Designing a minibinder against a Luteimonas TfoX/Sxy family protein

Our target is a TfoX/Sxy family protein from Luteimonas: MRTNDNEFLRFVFEQLSALPDLSAADFFGGTGIKAGTAMFAMIMDGTLYFATDEASRQEYVAFGSRRFSYRTKSRLVETKFFEVPAEVLDDRERLAEFAKCAIAVVQATSHARTRGRRKQEG

We start from this binder: SNHFSKAEALAALKKLFEVAADLLREGKSVSEVRRVLEDIVRKIKNKNLRKVLMEGIDPILDMLVD

Computed backbone of the complex, before any changes:
């Protein structure tokens, strides 16, 4: 993680201070942010992204947020993560609402994908 | 216990991401994709790199599955 990303990560965690059980770990040369075991956010190249579903994505698009996409050797792979709008990032109450929605998105998806394994381990 | 570079970790994560995306596009289940990724990572001799990549599997799947 670069020095600027470290300072930005600290800022993001301050802005999310109302949410419990947050942690961070290195991921793809940036930082993944989890609530419990669910990665609902990531910081890549100084930009904060939240997970979306079809419904929540529309508001991000309306703000003009870009989708995080990952270039592989032969194609661009689109993800469900979208840039958090700057005005949302600066407003702790709005950021918390966007984050709670992102957490709900990844919890629903993660639970469905790994339901048998998680129940067995949980 | 062996060190690994940031570039080495990124290259390995990119390969896992590509494999996962390809398998999902082929219609493989998330469980099958996870198993394949875990098998790839288990063969990595560097213990610290293996740990980072193993922890990366669920985030990769979370990024790709809608």
């Amino acid at each position: 993680m670069r020095t600027n990303d470290n300072e930005f990560l600290r800022f993001v965690f301050e802005q999310l201070s109302a949410l419990p059980d947050l942690s961070a770990a290195d991921f793809f040369g940036g930082t993944g942010i989890k609530a419990g075991t669910a990665m609902f956010a990531m910081i890549m190249d100084g930009t904060l992204y939240f997970a979306t579903d079809e419904a929540s994505r529309q508001e991000y698009v309306a703000f003009g947020s870009r989708r995080f996409s990952y270039r592989t050797k032969s194609r661009l792979v689109e993800t469900k993560f979208f840039e958090v709008p700057a005005e949302v990032l600066d407003d702790r109450e709005r950021l918390a609402e966007f984050a709670k929605c992102a957490i709900a998105v990844v919890q629903a998806t993660s639970h469905a994908r790994t339901r048998g394994r998680r129940k067995q381990e949980g | 216990s062996n060190h690994f570079s940031k570039a080495e970790a990124l290259a390995a994560l990119k390969k896992l991401f590509e494999v996962a995306a390809d398998l999902l596009r082929e219609g493989k289940s998330v469980s099958e994709v996870r198993r394949v990724l875990e098998d790839i990572v288990r063969k990595i001799k560097n213990k610290n790199l293996r740990k980072v990549l193993m922890e990366g599997i669920d985030p990769i799947l979370d990024m790709l599955v809608d």

All structures and effects on binding here are computed, not measured.

Our first candidate makes two replacements in the binder's third helix, L61→N and M63→S, and scores far below the starting design. L61 has no steady target contact, but M63 nestles among the target's F27, M39, M42, F68, T79 and F81. The candidate cannot be placed reliably. Losing that hydrophobic anchor is a likely cause, though we cannot separate the two changes.

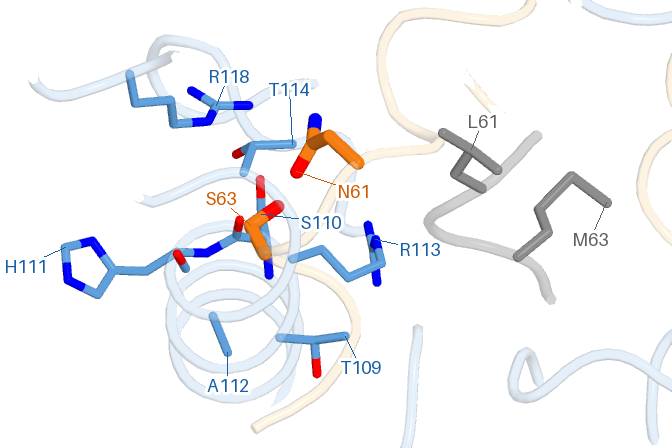
L61→N and M63→S are laid onto the earlier pose near target T109 and R113, with old side chains gray, new ones orange and target residues blue. Throughout, dashed lines are the polar contacts of just the one model drawn; the text counts only contacts that most of the models share.

Next, E18→P with M63→A is expected to reduce affinity. Binder E18, in the first helix, normally rests against target T72. Proline could distort that helix, and alanine would fill little of methionine's space, but there is no trustworthy pose to check. We keep the starting design.

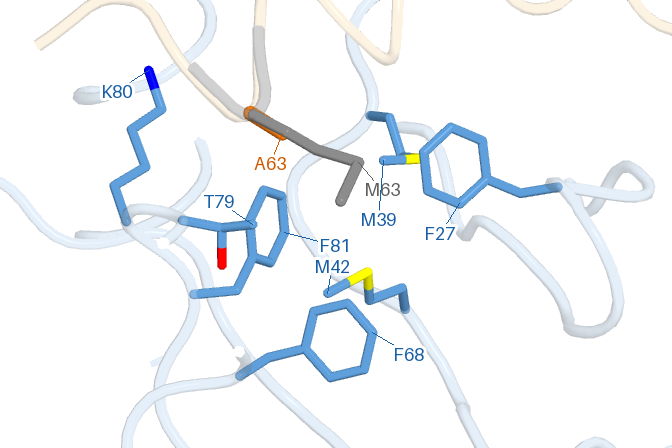
M63→A is shown among target F27, M39, M42, F68 and F81.

With K14→Q and D62→N, predicted affinity is much higher. Binder Q14 still lies against target Y70 and adds a hydrogen bond to it. N62 gives up a salt bridge to target R113 and a backbone hydrogen bond to target K80, while elsewhere binder K6 pairs with target D26. A better-seated first helix may explain the gain, but neither replacement earns the credit alone. Both enter the current lead.

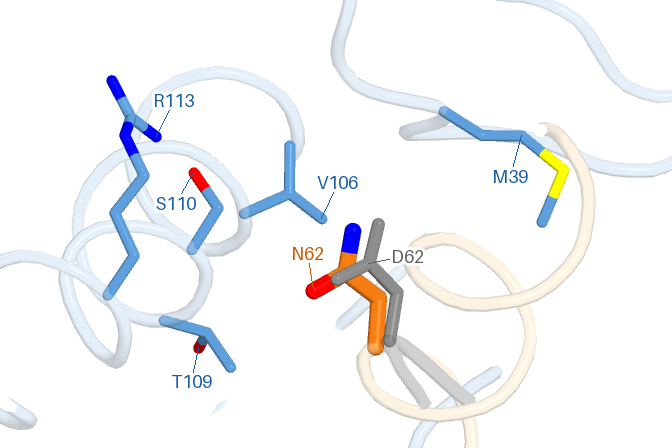
D62→N appears beside target M39, V106, T109 and R113.

Adding H3→N and P59→D underperforms the current lead in silico. Binder position 3, in a loop, stays out of steady contact. D59 keeps proline's contacts with target F27 and M39 and gains a salt bridge to target K34, yet the first helix loses some packing. Perhaps a charge fits poorly at this hydrophobic spot.

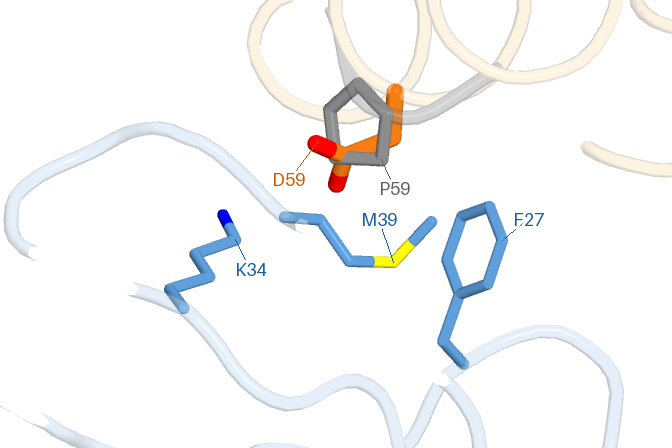
P59→D is shown with target F27, K34 and M39.

Near the binder's C terminus, L64→E and V65→T score far below the current lead. Both original residues only graze the target, and the candidate's placement is uncertain, so contacts do not explain the drop.

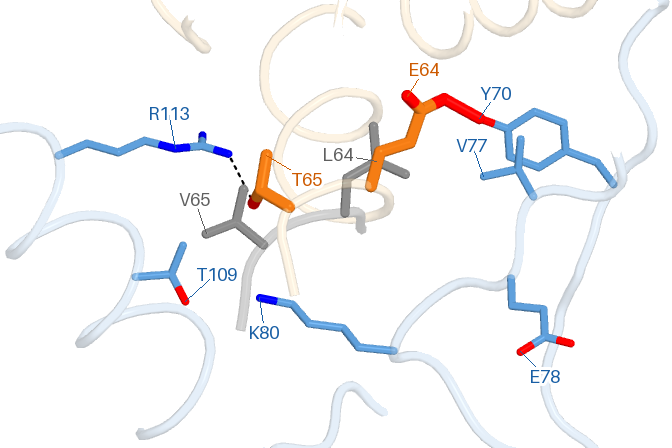
L64→E and V65→T appear near target V77, E78 and K80.

Back in the first helix, L13→W with F17→I leaves predicted affinity about the same. Tryptophan touches target F27 and F28, as leucine does. Isoleucine retains target F28 but loses Y70, T72, V77 and T79. New backbone hydrogen bonds to target K80 may compensate. We keep neither replacement.

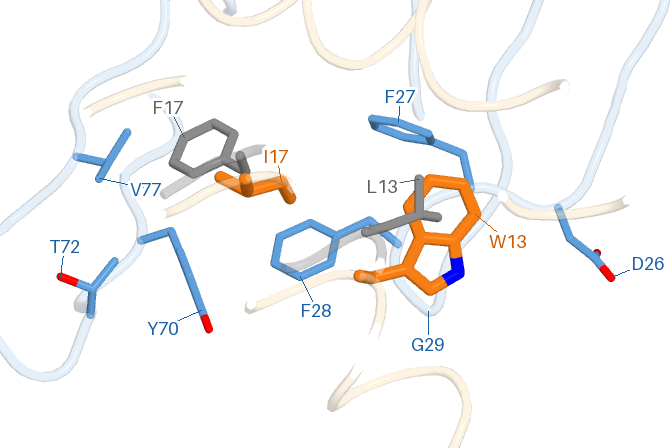
L13→W and F17→I are drawn with target F27, F28, Y70 and V77.

The pair E18→G and A21→L is expected to reduce affinity sharply. In the current lead, E18 meets target T72, while A21 sits against target V77 and hydrogen-bonds through its backbone to target R75. No dependable pose emerges. Glycine may loosen the helix, or leucine may be too bulky.

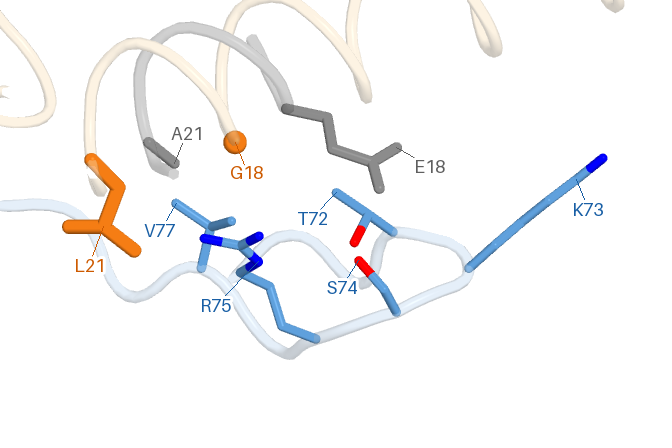
E18→G and A21→L are shown by target T72, R75 and V77.

Now a single replacement in the third helix, G56→A, gives much lower predicted affinity. Glycine skims target F27, and alanine skims both F27 and F28. Other contacts shift, and binder K6 loses its salt bridge to target D26, but the local contacts hardly explain why a methyl group costs so much.

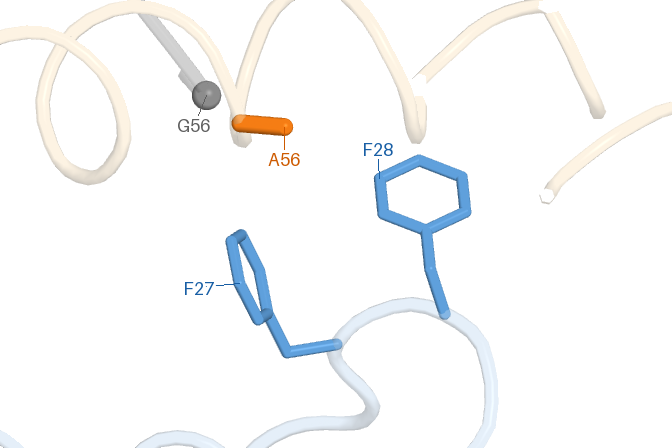
G56→A appears beside target F27 and F28.

The candidate carrying L13→D and L64→I outperforms the current lead in silico and takes its place. Binder D13 gives up leucine's contact with target F27, stays against F28 and hydrogen-bonds to that residue's backbone. An available backbone amide may be why a carboxylate suits this aromatic loop. I64 makes no steady contact, but the backbones of binder N62 and V65 regain hydrogen bonds to target K80, so either replacement could contribute.

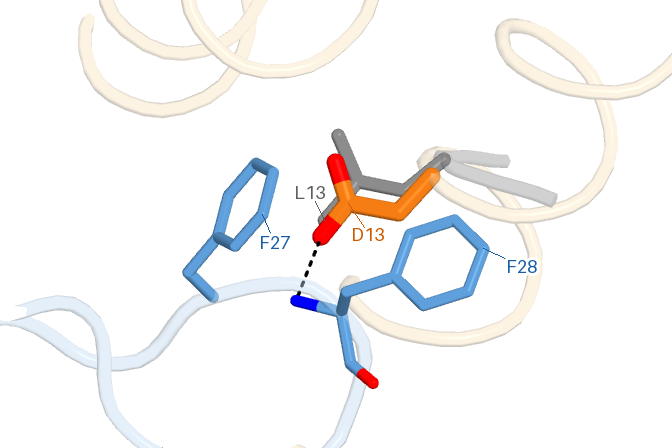
L13→D is drawn with target F27 and F28.

With A9→Q, predicted affinity is essentially unchanged. Unlike alanine, this first-helix glutamine reaches target D26 and hydrogen-bonds to its backbone. However, the bonds just regained to target K80 disappear, possibly cancelling the benefit. We retain alanine.

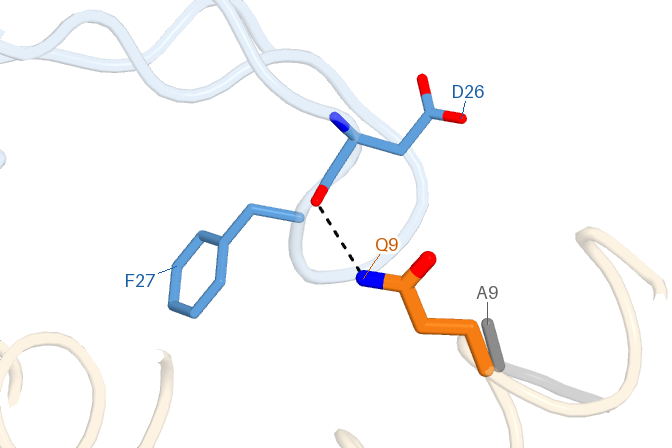
A9→Q is shown near target D26 and F27.

In the third helix, E55→R and L61→E together score far below the current lead. Neither original residue touches the target steadily, and the candidate has no reliable placement. Contacts offer no explanation, though the binder's own fold might suffer.

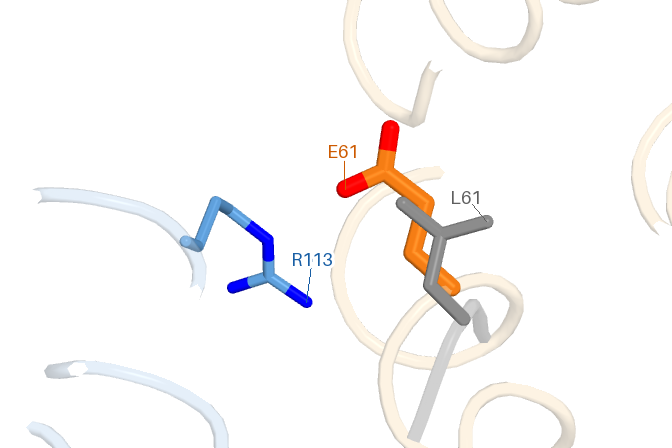
L61→E appears with target R113.

We return to binder position 56 with G56→D, which is expected to enhance affinity. Aspartate rests against target F27, which glycine scarcely reaches, while binder A21 loses contact with target V77. Given alanine's result, added bulk alone is an unlikely explanation, and the contacts do not tell us why aspartate is preferred. D56 joins the current lead.

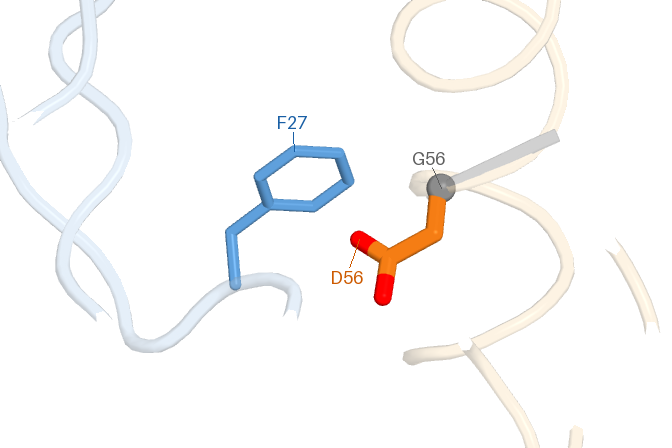
G56→D is shown beside target F27.

Combining D56→F with V65→A lowers predicted affinity. Phenylalanine contacts target M39 as well as F27, and alanine preserves the backbone hydrogen bond to target K80. The added hydrophobic contact looks attractive, so the interface leaves this loss unexplained.

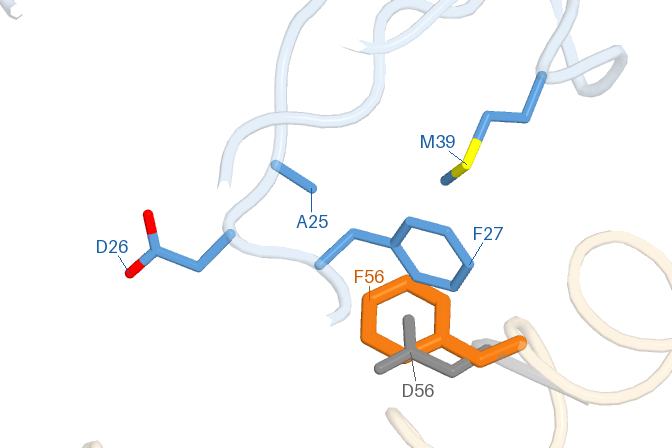
D56→F is drawn with target F27 and M39.

In the second helix, V30→Q scores about level with the current lead. Valine has no steady partner, whereas glutamine lies against target R113 and hydrogen-bonds to it. Competition from water may make that bond worth little, and we keep valine.

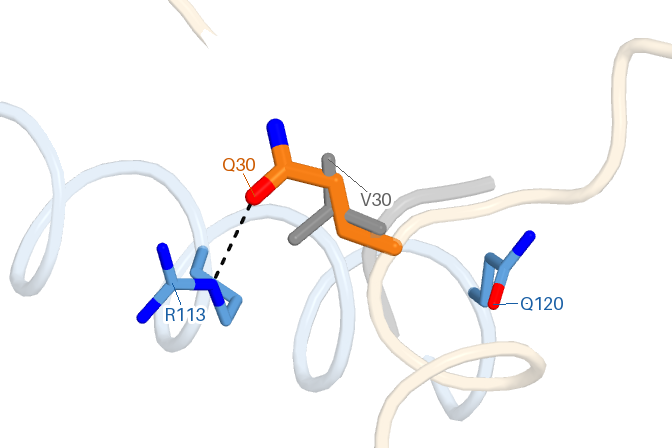
V30→Q appears near target R113 and Q120.

R34→Y with D58→S also makes little difference in silico. Tyrosine removes a positive charge close to target R113, while serine removes a salt bridge to it. Lost repulsion may offset lost attraction, or both may be minor. The current lead stands.

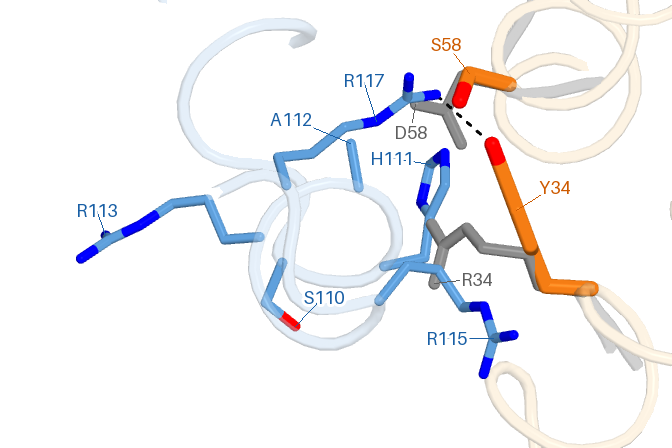
R34→Y and D58→S are shown with target R113 and R117.

On its own, V65→A leaves predicted affinity roughly where it is. Here the binder's tail loses a backbone hydrogen bond to target K80 at little apparent cost. We keep valine, but this suggests that D56→F drives the loss when the two are paired.

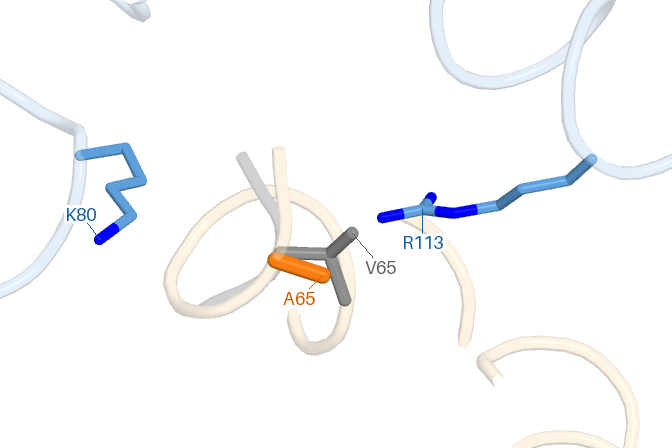
V65→A is drawn beside target K80 and R113.

P59→L together with L61→E substantially underperforms in silico. Leucine keeps proline's contacts with target F27 and M39 and adds F81, and glutamate gains a salt bridge to target R113. These gains do not account for the outcome. The third helix may depend on P59 for its shape or on L61 for internal packing.

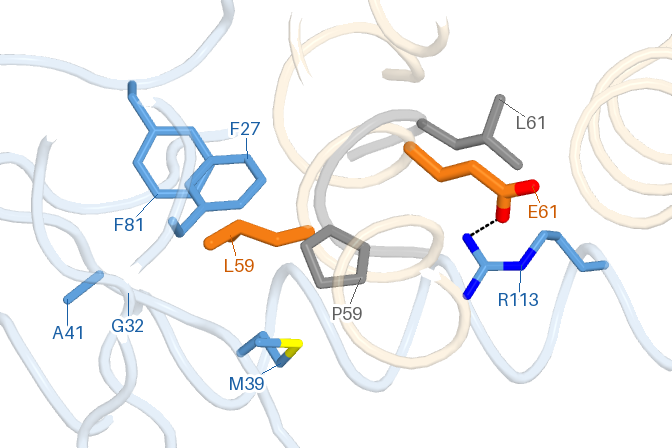
P59→L and L61→E appear with target F27, M39, F81 and R113.

Our best design therefore carries L13→D, K14→Q, G56→D, D62→N and L64→I, and has a confidently modelled interface and much higher predicted affinity than the start. Here is its sequence: SNHFSKAEALAADQKLFEVAADLLREGKSVSEVRRVLEDIVRKIKNKNLRKVLMEDIDPILNMIVD

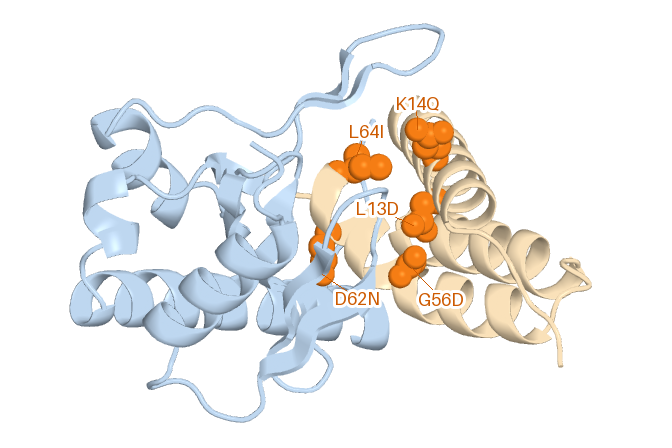
The whole final complex shows the target in pale blue, the binder in pale orange and side chains that differ from the start as orange spheres.

So what does this target want? The predictions favor a hydrophobic center, with binder M63 among target F27, F28, M42, F68 and F81, and binder P59 and I60 against target F27. From the first helix, L10 covers target F28, and F17 spans target F28, Y70 and V77, although I17 is tolerated alongside W13.

Around that center, they favor well-placed polar side chains: D13 at the backbone of target F28, Q14 at target Y70 and D56 against target F27. Only D56 is tested alone, since D13 arrives with I64 and Q14 with N62.

They disfavor alanine and probably phenylalanine at binder position 56. Paired replacements also caution against shrinking M63, replacing P59, making L61 or L64 polar, or putting helix breakers at position 18. Extra bonds to target R113 bring no predicted gain in these candidates, a reminder that a new contact need not make a better design.